# Nanobody mutations against the flagellar protein FlgN

Target, FlgN from Aminobacterium: MLPDNLESRLVELLSSEISLYRQLEEYVDEELDCVQKGDMAKLLEILQQKQGVISKQQLLQEKWEQVALGLGVTEGREGPVFWSAVEHHMESQGFLSLSHLIVQIRELVTSVLAKEEHVQALLEEHISELRKEMGRLNKGKAAFHGYMKSGGAL

Starting nanobody (both chains numbered sequentially): EVQLVESGGGLVQPGGSLRLSCAASGFTFSRYFMSWVRQAPGKGLEWVSYISPGGDATNYADSVKGRFTISRDNSKNTLYLQMNSLRAEDTASYYCAREYGPFGQIDVWGQGTLVTVSS

Predicted starting complex, target first:
Amino acid sequence: MLPDNLESRLVELLSSEISLYRQLEEYVDEELDCVQKGDMAKLLEILQQKQGVISKQQLLQEKWEQVALGLGVTEGREGPVFWSAVEHHMESQGFLSLSHLIVQIRELVTSVLAKEEHVQALLEEHISELRKEMGRLNKGKAAFHGYMKSGGAL
Amino acid sequence: EVQLVESGGGLVQPGGSLRLSCAASGFTFSRYFMSWVRQAPGKGLEWVSYISPGGDATNYADSVKGRFTISRDNSKNTLYLQMNSLRAEDTASYYCAREYGPFGQIDVWGQGTLVTVSS
Repeated sequence: MLPDNLESRLVELLSSEISLYRQLEEYVDEELDCVQKGDMAKLLEILQQKQGVISKQQLLQEKWEQVALGLGVTEGREGPVFWSAVEHHMESQGFLSLSHLIVQIRELVTSVLAKEEHVQALLEEHISELRKEMGRLNKGKAAFHGYMKSGGAL
Repeated sequence: EVQLVESGGGLVQPGGSLRLSCAASGFTFSRYFMSWVRQAPGKGLEWVSYISPGGDATNYADSVKGRFTISRDNSKNTLYLQMNSLRAEDTASYYCAREYGPFGQIDVWGQGTLVTVSS
């Protein structure tokens, strides 16, 4: 028999992944608030905290690789061969349990990506406003310098 | 051989309804997430909807939410898309797709069925 209790192992890994995506969602909610308030110092703190989640995700990826080895496949969970092997070794009731966790992951990933896109759009709007202000300042500065060089009637 | 064969496309007036079917063979249909994807003429692929293996969880793109209903009959190995309140922008080739893994990657496609919404 392949790895003992394949269903339980996959439930554990998917549940751990859900926990990480929930942490990311919380951080992205804080990012949005910080960008709307213009609190860039707090934003940098949140981005540093998000690095901790990325580190935990790397450890989780190693556990997924061990499942692939136990199934005798060279592809990781990102490929169809891995999931075909899971299907081959799992009962139908196990698939129903996994499918519910997969739906939760899809909803969390969709929410996180949409919120990250919104945060990015607000940041680019702020950058665009700053460029406009710098352009107005430079035009005023250039006009003043041109006036001084031409010996304007001051 | 794994196959997905769509049917039910055609010409329909705005505000009309159409039901697409997808006959699946060569795999254990009841164990897979299934989806509909469409491609409007000259455009890229747009995901429309997915359904869980048991049929108890569904999701839709915002553009079709409230108008389209995905369903499946695992005893007949068939996926369905009920399309109501059709609009000109729904004109596309509609593809049945088999998903694998937790992130909705697609490894098997049908040949598609054309839906044209025109007055």

All structures and binding changes below were predicted computationally, and none was observed experimentally.

## Round 1: R31D and E99V

With R31D in CDR1 and E99V in CDR3, predicted affinity fell sharply, and the starting design remained the current lead. R31 had hydrogen-bonded to target E87, M90 and S92, while E99 had formed a salt bridge with target R106. The variant could not be placed reliably. Plausibly, aspartate was repelled by target E87 and valine left the arginine without a charged partner.

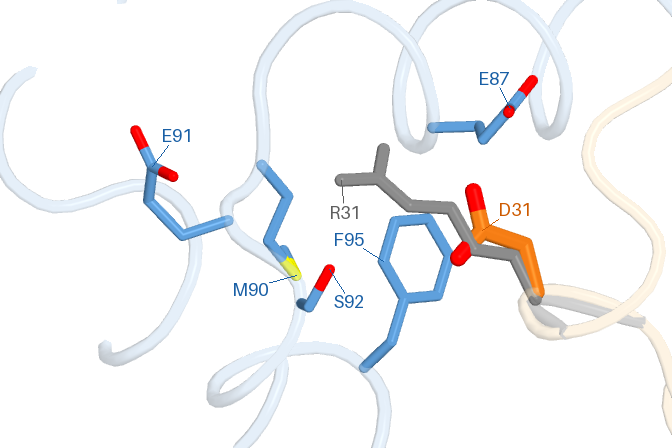
R31D overlaid on the starting pose near target E87, S92 and F95, with the old side chain gray, the new one orange and target residues blue. Each close-up shows one of several predicted models, with close polar atoms joined by dashes; some don't hold up in repeat predictions, and the text doesn't count them.

## Round 2: F103L and Q105R

The CDR3 mutations F103L and Q105R were computed to be favorable and were carried forward. Position 103 exchanged contacts with target R77 and I105 for one with V109, and binder P102 now reached target I105. Q105 had hydrogen-bonded to the backbone of target E78, whereas arginine formed a salt bridge with its side chain. Either the charge pairing or the repacking could have helped.

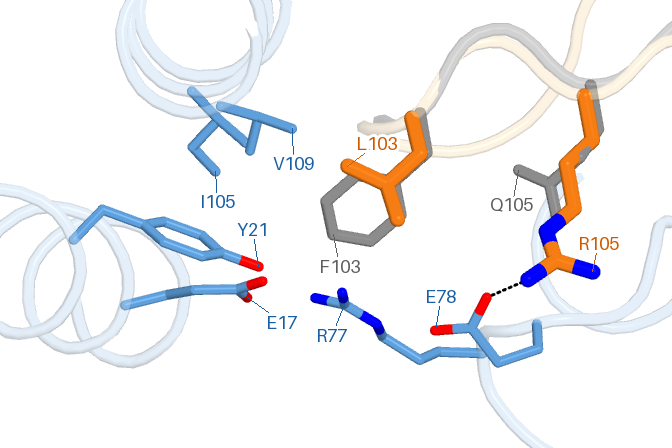
F103L and Q105R with target R77, E78, I105 and V109.

## Round 3: R31H and F33W

R31H and F33W, both in CDR1, were inferior to the current lead by the score and were dropped. Histidine gave up the arginine's salt bridge with target E87 but hydrogen-bonded to E87 and S92. Tryptophan kept the phenylalanine's contacts with target I102, V103 and R106 but lost S99. Binder P102 also lost target I102, suggesting that the larger ring disturbed nearby packing.

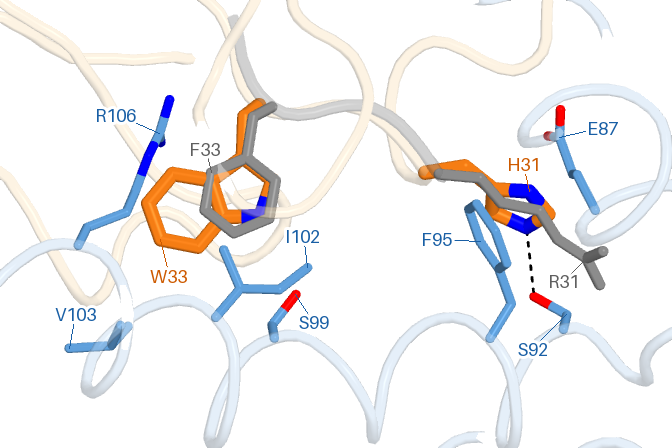
R31H and F33W with target E87, S92, S99, I102, V103 and R106.

## Round 4: L103F and G104P

Combining L103F and G104P in CDR3 was predicted to destabilize the complex severely, so neither was kept. Residue 103 moved from target V109 to G151, and binder P102 lost target I105. Position 104 only grazed target R106 before and after, so proline may have acted by constraining the loop's backbone.

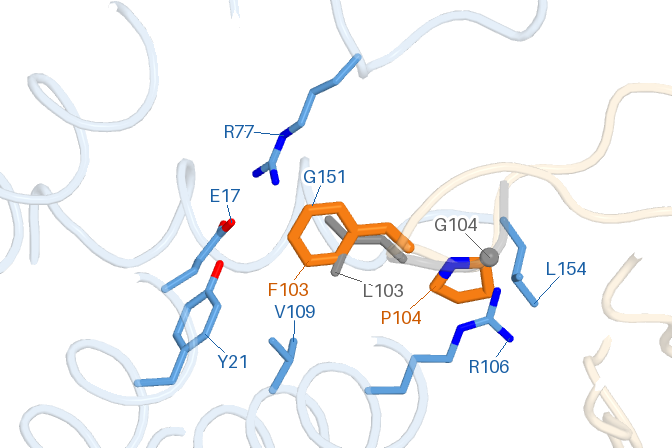
L103F and G104P with target R106, V109 and G151.

## Round 5: R31Y and R105E

R31Y with R105E was predicted to be highly damaging and was discarded. Tyrosine lay against target E87, E91, S92 and F95 but could not replace the salt bridge to E87. Glutamate at 105 lost the bridge to target E78, and binder Y100 lost its hydrogen bond to that residue's backbone. Removing positive charge beside both acidic residues probably contributed.

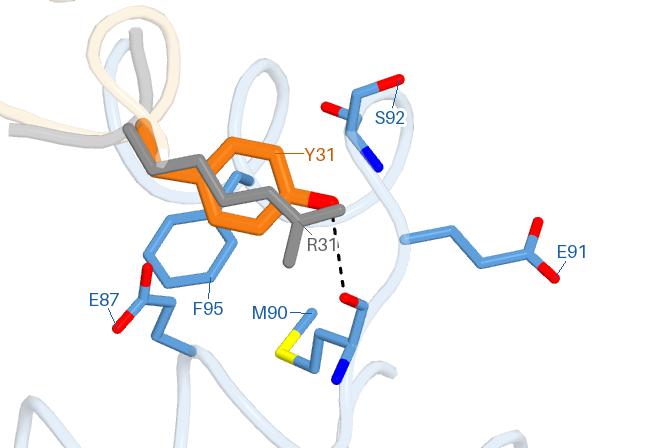
R31Y with target E87, E91, S92 and F95.

## Round 6: S52N and P102I

Predicted affinity rose with S52N in CDR2 and P102I in CDR3, and this variant became the current lead. Asparagine hydrogen-bonded to target S99, where serine had made no persistent contact. P102 had touched target W83, I102 and I105; isoleucine contacted L14, W64, R77, W83 and I105, preserving the backbone hydrogen bond to target R106. Fuller occupation of this largely hydrophobic pocket, the new polar contact, or both apparently outweighed hydrogen bonds lost from binder T28 and Y100.

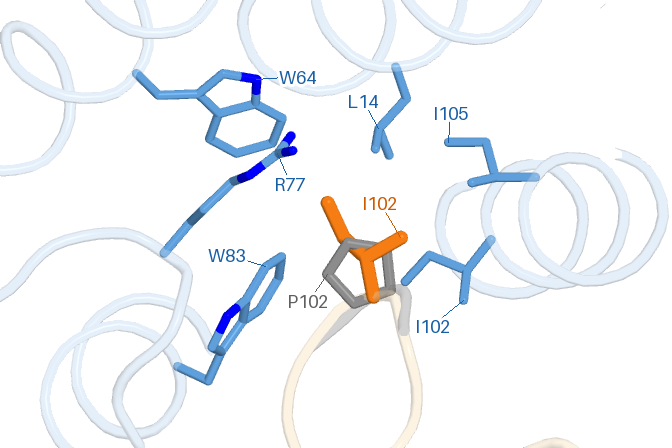
P102I with target L14, W64, R77, W83, I102 and I105.

## Round 7: P53I and D107S

P53I in CDR2 and D107S in CDR3 were computed to be unfavorable, leaving the lead unchanged. Isoleucine extended the proline's contact with target S99 to F95 and L96, while serine lost a marginal contact with target P80. These changes did not explain the decline.

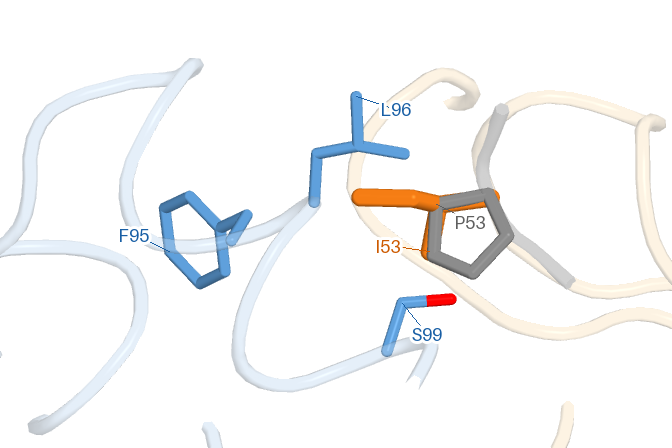
P53I with target F95, L96 and S99.

## Round 8: F33L and D56V

F33L and the CDR2 mutation D56V were far inferior by the score and were rejected. F33 had rested on target S99, I102, V103 and R106, and D56 had hydrogen-bonded to target H100. No dependable binding mode emerged for the variant. Leucine may have covered the helix less well, and valine's side chain could not form the hydrogen bond.

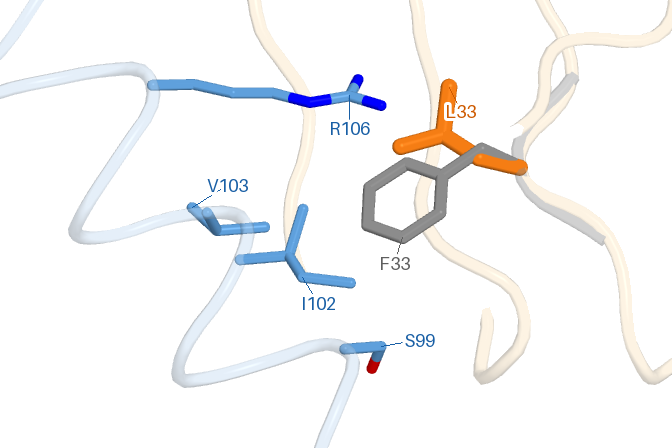
F33L superimposed on the lead's pose, with target S99, I102, V103 and R106.

## Round 9: Y32S and D107A

Predicted affinity fell with Y32S in CDR1 and D107A, and the lead stood. Serine lost the tyrosine's packing against target E87, and alanine lost the slight contact with target P80. Binder residues 102 and 103 gained backbone hydrogen bonds to target E78, but these apparently did not compensate.

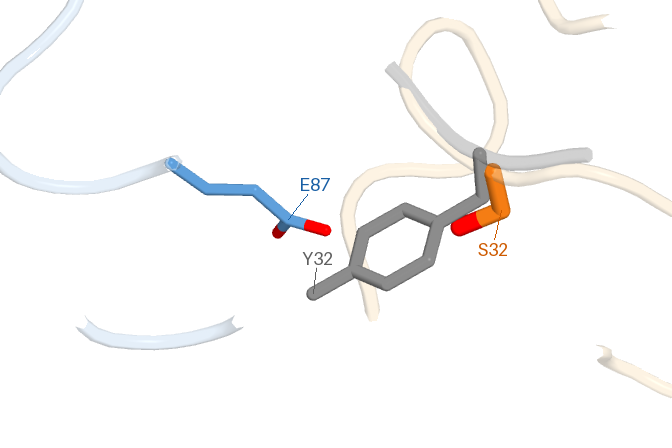
Y32S with target E87.

## Round 10: R31H and L103F

R31H together with L103F was predicted to be advantageous, and both were adopted. Like the arginine, histidine hydrogen-bonded to target E87 and S92 and touched F95, but it also packed against S92. Leucine had only skimmed target R106 and V109, whereas the restored phenylalanine sat against I105 and V109, a suitably nonpolar surface. Both mutations had appeared in unfavorable pairs, which suggested that F33W and G104P caused those losses, although the lead had since changed.

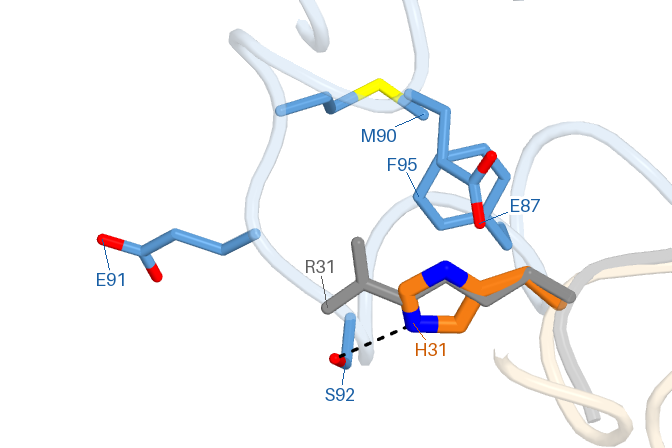
R31H with target E87, S92 and F95.

## Round 11: Y100K and I102V

The CDR3 pair Y100K and I102V was computed to be strongly unfavorable and was not retained. Tyrosine had covered target G79, P80 and W83, but lysine touched only P80. The shorter valine lost target L14, W64, R77 and I105, and binder H31 lost target S92 and F95. Reduced nonpolar packing was a likely cause.

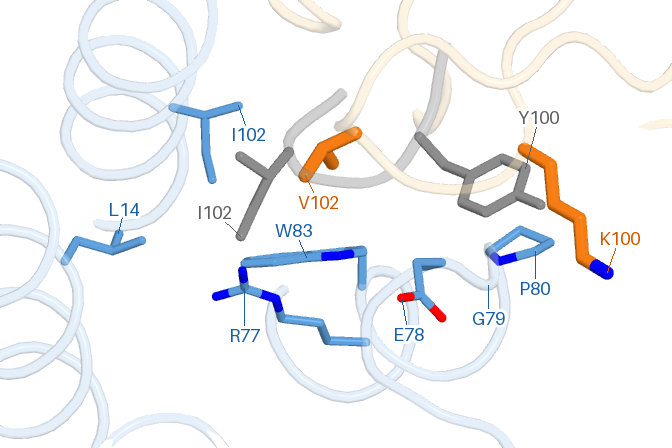
I102V and Y100K with target L14, R77, G79, P80 and W83.

## Round 12: Y32D and P53A

Y32D and P53A were predicted to destabilize the complex, so the current lead was kept. Aspartate lost the tyrosine's hydrogen bond and packing with target E87, and may have been repelled by it. Alanine replaced the proline's packing on target S99 with a backbone hydrogen bond.

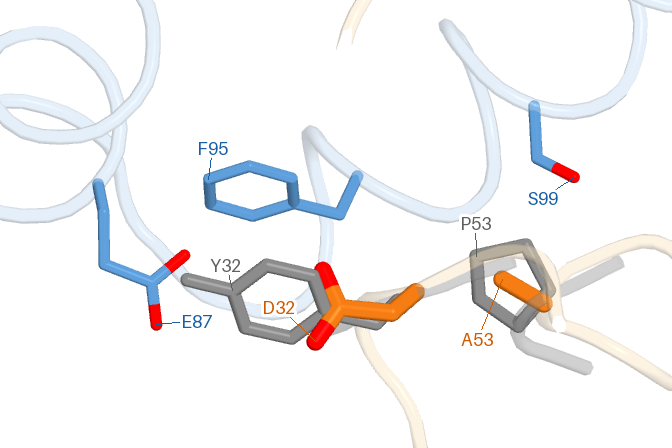
P53A and Y32D with target E87, F95 and S99.

## Round 13: I102F and G104A

Predicted affinity fell steeply with I102F and G104A, and both were set aside. Phenylalanine kept most of the pocket contacts, exchanging target I105 for F82, while position 104 still only brushed target R106. Such small differences did not account for the loss. The ring may have fitted poorly, or the loop may have needed glycine's flexibility.

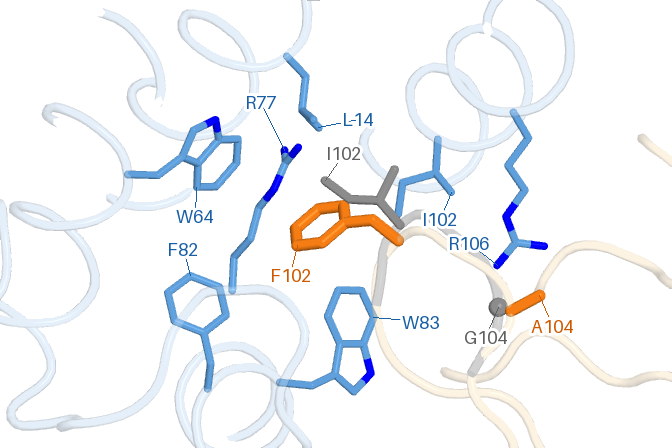
I102F and G104A with target L14, W64, F82, W83 and R106.

## Round 14: Y32T and I102D

Y32T with I102D was predicted to be severely damaging and did not replace the lead. Threonine lost the contacts with target E87. Aspartate formed a salt bridge with target R77, but came close to the like-charged E17 and lost L14, W64 and I105. The pocket seemed poorly suited to a carboxylate.

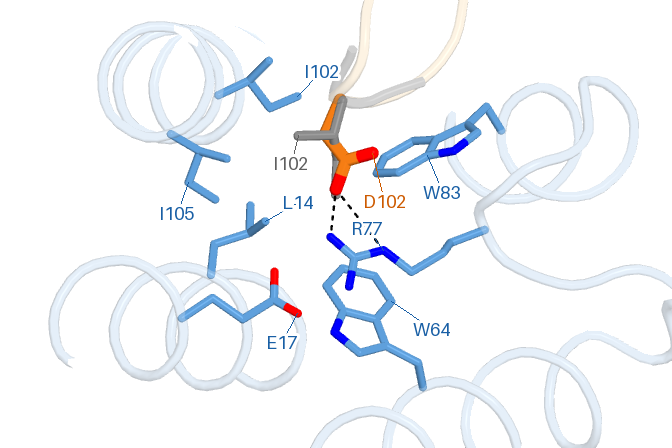
I102D with target L14, E17, W64, R77 and I105.

## Round 15: F33D and F103W

F33D and F103W proved far inferior by the score and were abandoned. The two phenylalanines had covered the target helix from S99 to V109, and without them the position of the nanobody was uncertain. Aspartate may have been too polar for target I102 and V103, or tryptophan too bulky beside I105.

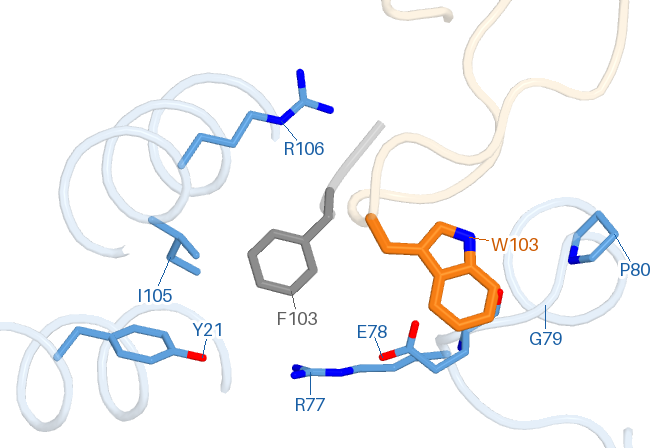
F103W overlaid on the lead's pose, with target Y21, R77, I105 and R106.

## Round 16: Y50W and E99I

Y50W in CDR2 and E99I were computed to be unfavorable and were not carried forward. Tryptophan added target V103 to the tyrosine's contact with R106, but isoleucine lost the salt bridge to that arginine. As in round 1, removing the glutamate plausibly left the target's charge uncompensated.

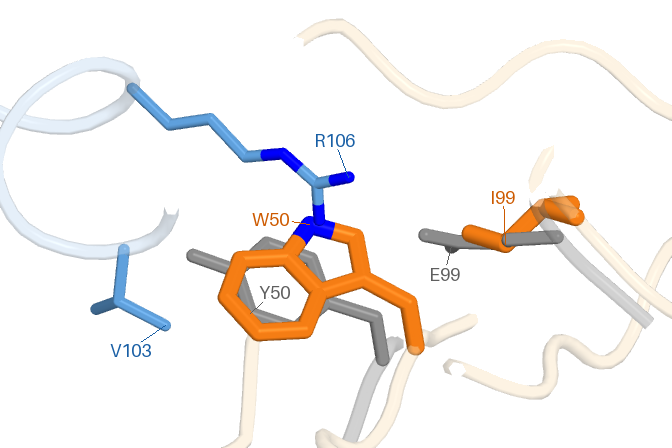
Y50W and E99I with target V103 and R106.

## Round 17: I102R and F103Y

With I102R and F103Y, predicted affinity fell markedly, and the current lead was retained. Arginine formed salt bridges with target E17 and E78 but lost R77, W83 and I102. Tyrosine kept target I105 and V109 and added hydrogen bonds to E17 and Y21. The new polar contacts probably did not repay the lost packing and the cost of removing water from these groups.

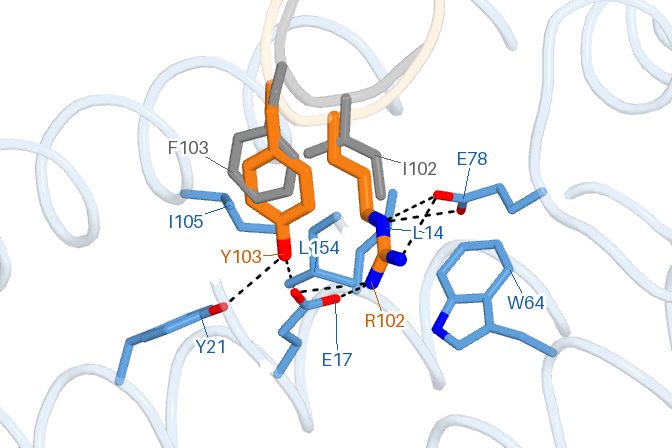
I102R and F103Y with target L14, E17, Y21, W64, E78 and I105.

## Best design

The round 10 design was the best overall, with a confidently modelled interface and a predicted affinity far above that of the start. It carried R31H, S52N, P102I and Q105R, with position 103 back at phenylalanine.

Final sequence: EVQLVESGGGLVQPGGSLRLSCAASGFTFSHYFMSWVRQAPGKGLEWVSYINPGGDATNYADSVKGRFTISRDNSKNTLYLQMNSLRAEDTASYYCAREYGIFGRIDVWGQGTLVTVSS

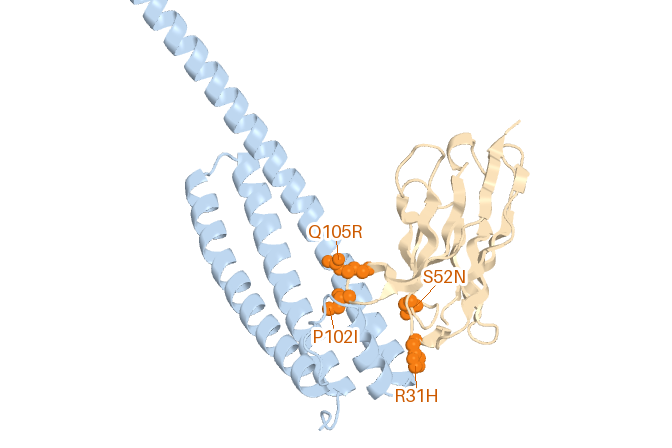
The final complex, with the target pale blue, the binder pale orange and side chains differing from the start as orange spheres.

## What the predictions favored

Because mutations came in pairs, these preferences were inferences. The predictions favored hydrophobic side chains of well-matched size at the center: binder I102 in the pocket around target L14, W64 and W83; F33 on target I102 and V103; F103 on target I105 and V109; and Y100 over target P80 and W83.

Around this core, they favored binder E99 opposite target R106, H31 and Y32 at target E87, N52 and P53 at target S99, and D56 at target H100. Binder R105 was retained, although its salt bridge was not among the final contacts.

The predictions argued against charge or a different size at binder position 102, replacing F33 or G104, removing the ring at 32 or the acid at 99, and placing acids near target E78 or E87. Extra polar contacts did not rescue variants that lost core packing.